# Fitting two helices to a nucleoside 2-deoxyribosyltransferase

How can a small protein cover a patch of oily side chains without stranding the charges around it? That was the problem on this nucleoside 2-deoxyribosyltransferase from Actinomycetes, where a largely helical site mixed leucines, alanines and aromatic rings with lysines and glutamates.

Target sequence: MVTLTICGSARHRAAIHQTGRLLGDAGFVVLTPPLHRIDELTAGQPAEAKELAWKGATFAHLNRIVKADVVFIVNPDGYLGSSTTLELGYAVALGKLVGAMMPDANELARGVLFDLVLHCKEVDLAVAELTNRLSPMAGKWPRT

Starting binder, 64 residues with two helices: MRRRRRRRRYQRILRKRARRWLKEVKEFFGREEKKGNMSEKLKKVYKFVEKQYADVLDEEFDFE

Computed backbone of the complex, before any changes:
Amino acid sequence: MVTLTICGSARHRAAIHQTGRLLGDAGFVVLTPPLHRIDELTAGQPAEAKELAWKGATFAHLNRIVKADVVFIVNPDGYLGSSTTLELGYAVALGKLVGAMMPDANELARGVLFDLVLHCKEVDLAVAELTNRLSPMAGKWPRT
Amino acid sequence: MRRRRRRRRYQRILRKRARRWLKEVKEFFGREEKKGNMSEKLKKVYKFVEKQYADVLDEEFDFE
Repeated sequence: MVTLTICGSARHRAAIHQTGRLLGDAGFVVLTPPLHRIDELTAGQPAEAKELAWKGATFAHLNRIVKADVVFIVNPDGYLGSSTTLELGYAVALGKLVGAMMPDANELARGVLFDLVLHCKEVDLAVAELTNRLSPMAGKWPRT
Repeated sequence: MRRRRRRRRYQRILRKRARRWLKEVKEFFGREEKKGNMSEKLKKVYKFVEKQYADVLDEEFDFE
């Protein structure tokens, strides 16, 4: 059973949620970040509350990456952001297989770390392609 | 085999950090509750934070 952890910028929250749902429907174990915008959740609250919220969310998702077989980046416009860049580096250090919807639009140093780039801007197509690549024959990765 | 060993090590490190942070969470929100400062919005932040740390702690029960 393959466990996927979904990463991506909060700007792509809806796509992240949809990706997680569709991959779960396809039979994968899928771990997704919370849908909350932490800045909105903590607006007007004490600084310590904001810090504790960010610490919790950050380390909980790093733990989801530890549990993953595959880390999949939802970047339909090629954008990652700083939090996703941190998560990418963590996934690479742990030896996880890293897939992404699109190449990185802004930084070659990030894009060269993707093991699998689907070239799919739409979630439905990306999930179908990823499912095909990770189906029961996933023990041998196809060339290209 | 070595991937399982590395995974368990990283989980243990995160678990130790999570327990320290959960203590900080309970201390901070406990102080705010005693002061009468627990607005409905701050309660929502507390529930969110507790959920995040509990998710990390739940992953530490993987041995038998």

All structures and outcomes here came from computer prediction, and nothing was measured in a lab. Each candidate added mutations to the template, meaning the best binder so far, and was compared with it.

## 1. V45A and V56I

Together, V45A and V56I ranked worse. On the binder's second helix, V45 had rested against target L41 and T42, which alanine hardly reached. I56 kept target F59 and A60 and added N63, but salt bridges to target K55 and E48 disappeared elsewhere. Neither mutation could be blamed alone, and both were dropped.

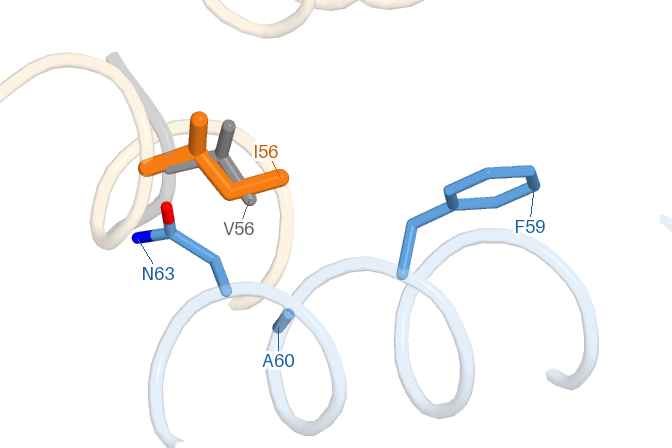
V56I beside target F59, A60 and N63, with the old side chain gray, the new one orange and target residues blue. In every panel, a dashed line is a polar contact in that particular model; some don't hold up in repeat predictions, and the text doesn't count them.

## 2. E24D and F28L

The modelled interface deteriorated with E24D and F28L, both on the first helix. The shorter aspartate lost the salt bridge to target K55, while leucine kept target E48, A49 and L52 but missed P46. Binder D55 also lost its bridge to target R64. Reduced reach at either position may have been the cost.

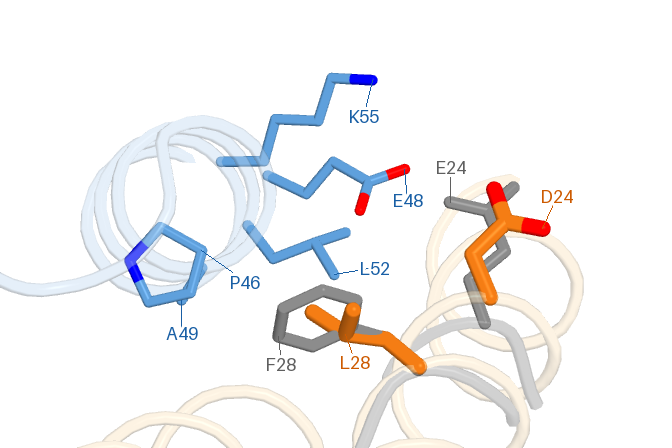
F28L and E24D with target P46, E48, A49, L52 and K55.

## 3. Q11K and R17K

Q11K with R17K was predicted to be harmless but brought no gain. K11 only grazed target N63 and V66, whereas glutamine had leaned on V66. K17 lay against target F59 just as arginine had. The template stayed.

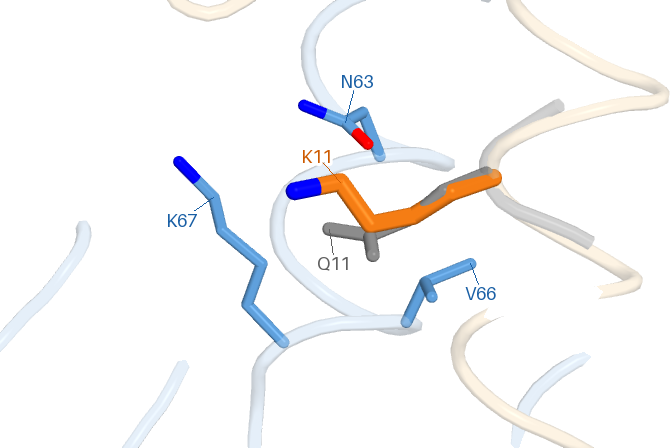
Q11K near target N63, V66 and K67.

## 4. W21N

W21N was predicted to bind better and became the template. Midway along the first helix, tryptophan had touched target F59, while asparagine met K55 instead. A small polar group may have suited the lysine's neighborhood better than a bulky ring, though the contacts alone did not explain the gain.

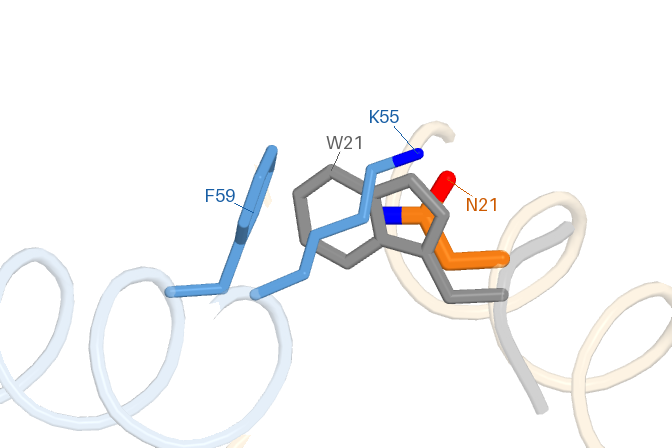
W21N with target K55 and F59.

## 5. Y53F

Y53F was computed to be unfavorable. This second-helix tyrosine had sat against target G56, and phenylalanine added K55 and F59, so more contact did not help. The missing hydroxyl may have mattered: it could bond to the backbone of target L52, and Y53 made such a bond in the starting model, though not in this template.

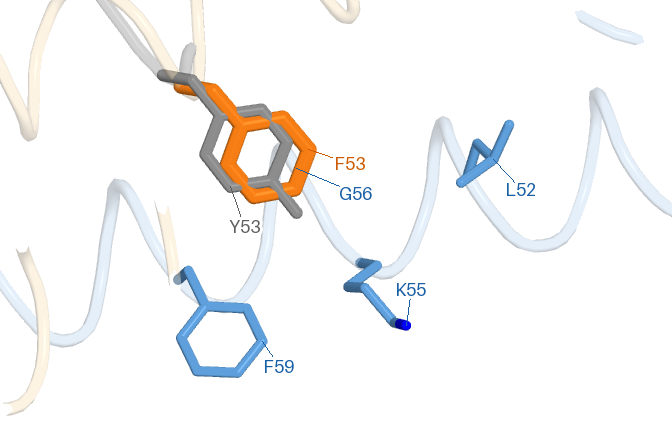
Y53F among target L52, K55, G56 and F59.

## 6. V45H

V45H ranked far worse, and the binder could no longer be placed reliably on the target. Valine had offered a compact nonpolar surface to target L41 and T42. A larger, polar ring probably fitted that spot poorly, but there were no trustworthy new contacts to inspect.

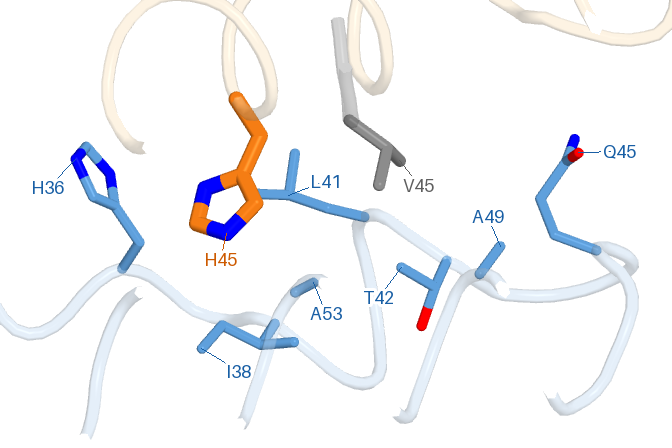
V45H with nearby target residues including L41, T42, Q45 and A49.

## 7. F28Y

F28Y left the ranking essentially unchanged and was not adopted. Tyrosine retained the ring's contacts with target E48, A49 and L52 but lost P46, and binder E24 lost its salt bridge to target K55. Those losses were apparently affordable.

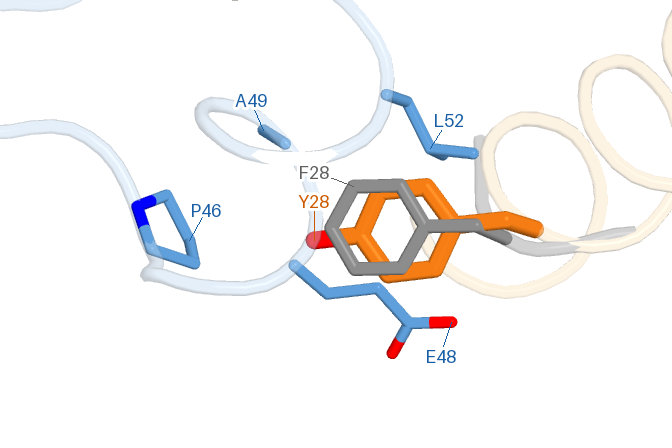
F28Y beside target P46, E48, A49 and L52.

## 8. E59R

Reversing a charge with E59R was predicted to be harmless. In the binder's tail, glutamate had formed a salt bridge with target K67, while arginine found no lasting partner. That bridge seemed to contribute little, perhaps because water competed for it. The template kept glutamate.

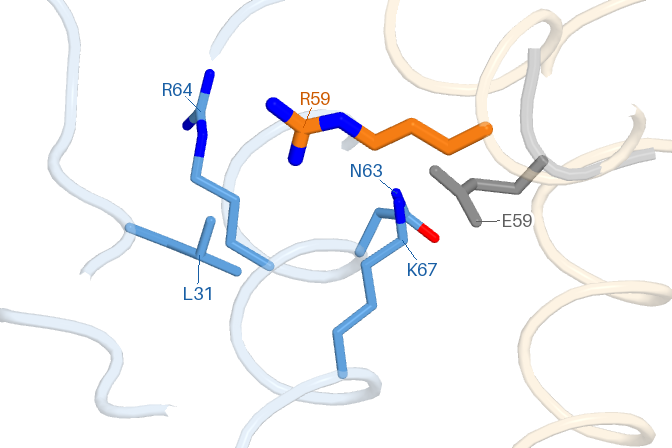
E59R near target N63, R64 and K67.

## 9. Y10E and F28Y

With Y10E and F28Y, the modelled interface improved, and both were carried forward. On the first helix, E10 preserved the tyrosine's contacts with target V66 and L94 and gained a hydrogen bond to Y90. Y28 again touched target E48, A49 and L52 without P46. Since F28Y alone had been neutral on this template, the gain probably came from Y10E, whose carboxylate suited a tyrosine hydroxyl.

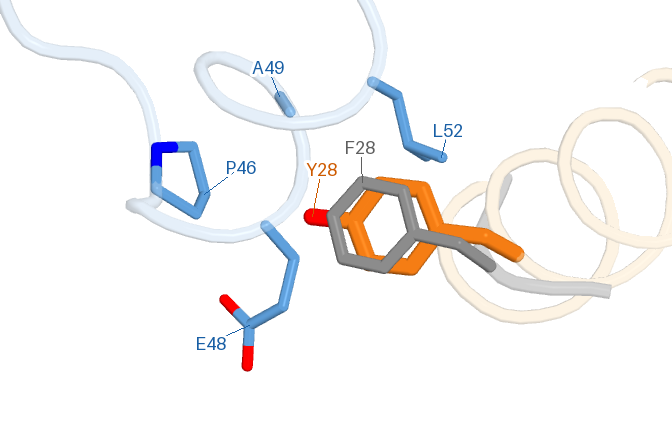
F28Y, one of this candidate's mutations, with target P46, E48, A49 and L52.

## 10. Y53F

On the new template, Y53F ranked worse. Tyrosine had touched target G56 and F59, and phenylalanine added K55, while binder E24 picked up target L52. The repeated penalty suggested a preference for the hydroxyl, although this template showed no hydrogen bond to explain it.

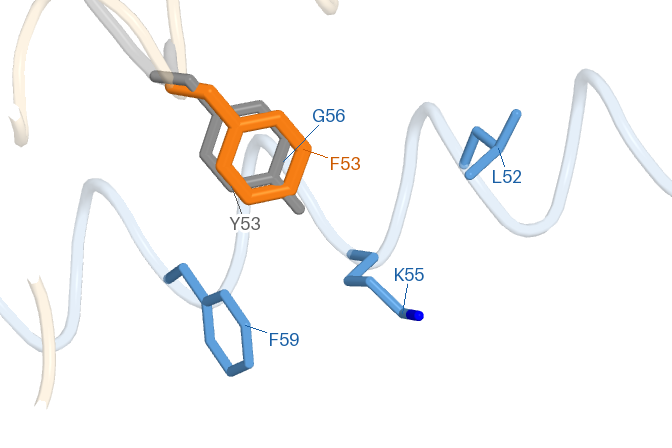
Y53F with target L52, K55, G56 and F59.

## 11. N21F and V45Y

N21F with V45Y was predicted to bind far worse. F21 pressed against target K55 and F59, which asparagine had only brushed. Y45 extended past target L41 and T42 to Q45 and A49, hydrogen-bonding to the latter's backbone. Meanwhile, binder K41 lost its backbone bond to target A43, and binder K41 and L42 both left target Q45.

The ring at 45 may have displaced its neighbors, consistent with the histidine result. However, restoring an aromatic at 21 could also have hurt.

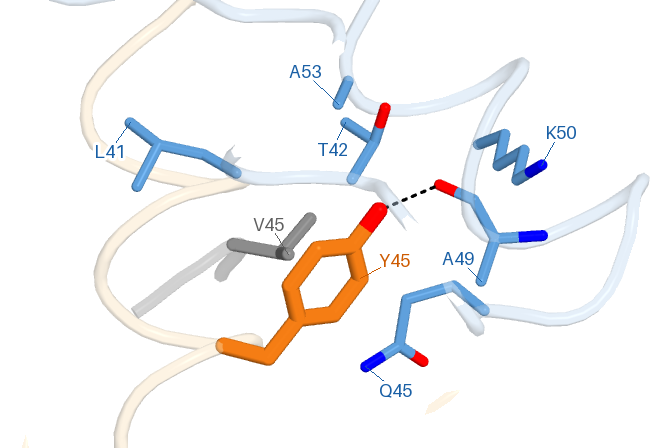
V45Y among target L41, T42, Q45, A49 and A53.

## 12. R3K

R3K made no appreciable difference to the ranking. Near the binder's N-terminus, arginine had no consistent target partner, and lysine just skimmed target G95. The swap preserved the charge and was not retained.

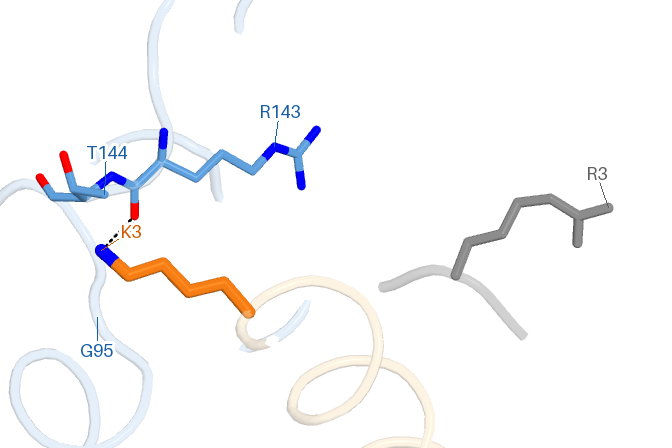
R3K near target G95, R143 and T144, with the old binder laid onto the new pose.

## 13. Y46L

Y46L was computed to be neutral, leaving the template in place. Neither side chain at this second-helix position engaged the target consistently. Elsewhere, binder R7 gained a hydrogen bond to target A68's backbone, and binder V49 lost target L52.

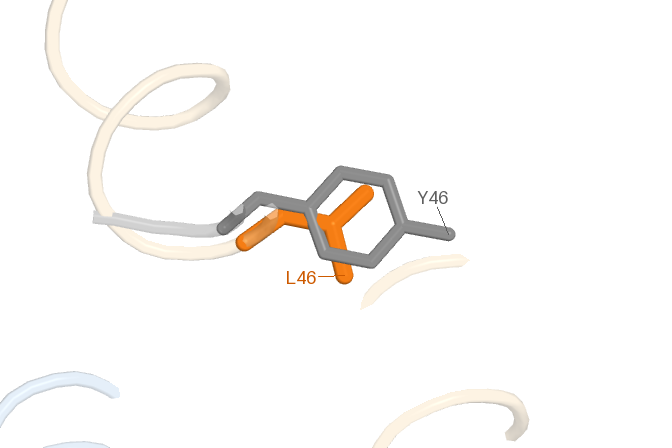
Y46L, with no target residue close enough to be drawn.

## 14. K44F and F48Y

The pair K44F and F48Y ranked level with the template and was set aside. F44 lay against target H36 and L41, where lysine had only brushed L41. Y48 kept target P34 and L41 but gave up H36, I38 and A57. A gain at one second-helix position may have offset a loss at the other.

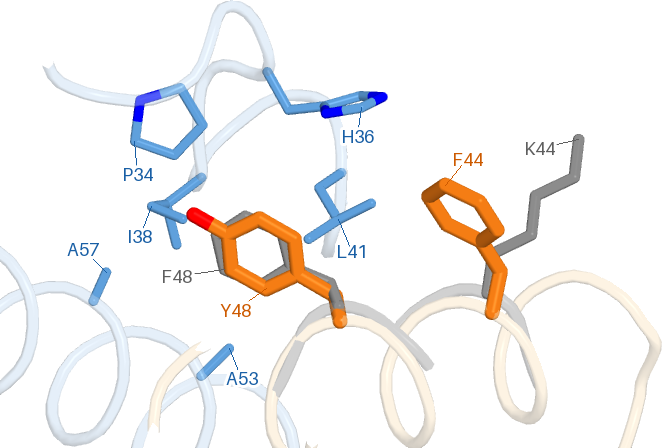
F48Y and K44F around target P34, H36, I38, L41 and A57.

## 15. R7I and A18S

R7I with A18S was predicted to be helpful, and both entered the template. R7 had touched target V66 and formed a salt bridge with D69, but also sat near the positive K96. Isoleucine instead rested against that lysine, plausibly relieving repulsion. Further along the first helix, S18 grazed target F59, where alanine had made no regular contact.

Binder R3 and L14 also gained target G95 and L62, respectively, while binder E10 lost target V66. Neither mutation was tested alone, so the credit remained shared.

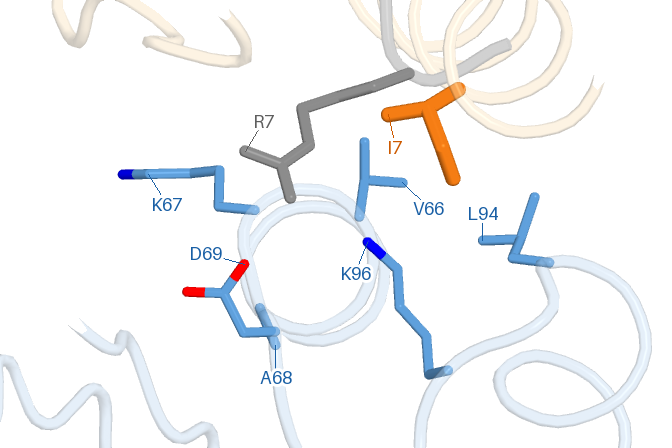
R7I with target V66, D69, L94 and K96.

## 16. E40P and Y46L

E40P with Y46L had no clear predicted effect and was not kept. Both second-helix positions lacked stable target contacts before and after. Binder E24 and R31 regained salt bridges to target K55 and E48, while binder V49 lost target L52. Again, extra bridges did not translate into a better ranking.

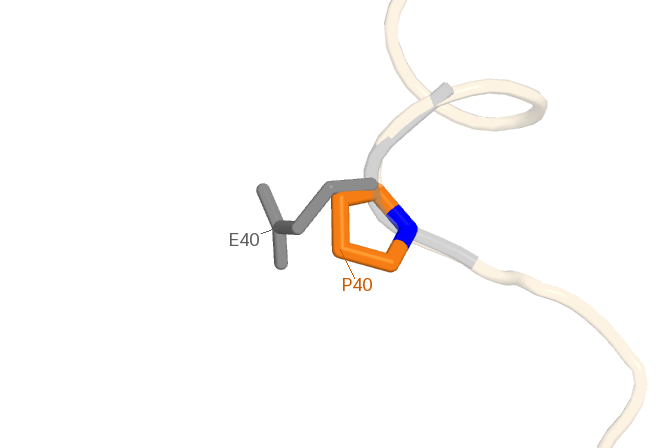
E40P, with no target residue near enough to be drawn.

## 17. R3K and G30R

The ranking held steady with R3K and G30R, so the template stood. Lysine replaced arginine's simple contact with target G95 with a hydrogen bond to its backbone. Position 30, on the first helix, stayed unengaged with either residue.

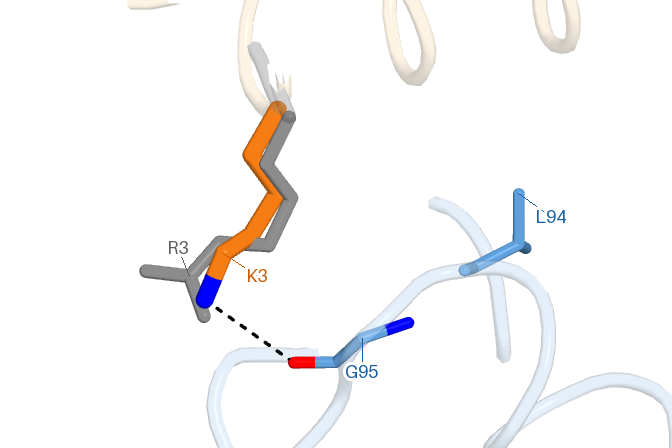
R3K beside target L94 and G95.

## What the predictions favored

Candidate 15 was the best overall, carrying R7I, Y10E, A18S, W21N and F28Y. It ranked far better than the start, with a confidently predicted interface.

Final binder: MRRRRRIRREQRILRKRSRRNLKEVKEYFGREEKKGNMSEKLKKVYKFVEKQYADVLDEEFDFE

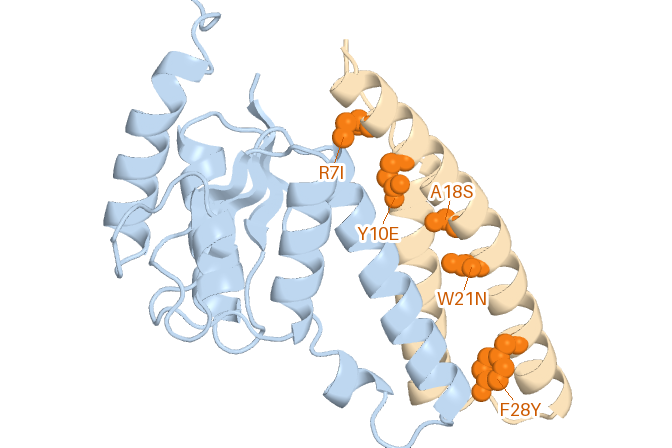
The final complex, with the target pale blue, the binder pale orange and side chains that differ from the start as orange spheres.

On the binder's first helix, the predictions favored glutamate at 10 for target Y90 and small, polar asparagine at 21. Nonpolar I7 beside target K96 was favored together with S18. L14 covered target F59, L62 and N63, and either phenylalanine or tyrosine served at 28, against target E48, A49 and L52.

On the second helix, they favored compact valine at 45 against target L41 and T42, and tyrosine at 53 over target G56 and F59. Binder F48, V49 and V56 supplied further nonpolar contact, while binder K41 bonded to the target backbone, though none was varied alone.

The predictions argued against rings at binder position 45, removing the hydroxyl at 53, and shortening 24 and 28 together. Peripheral salt bridges often came and went with little effect, so this target appeared to reward well-fitted side chains more than added contacts.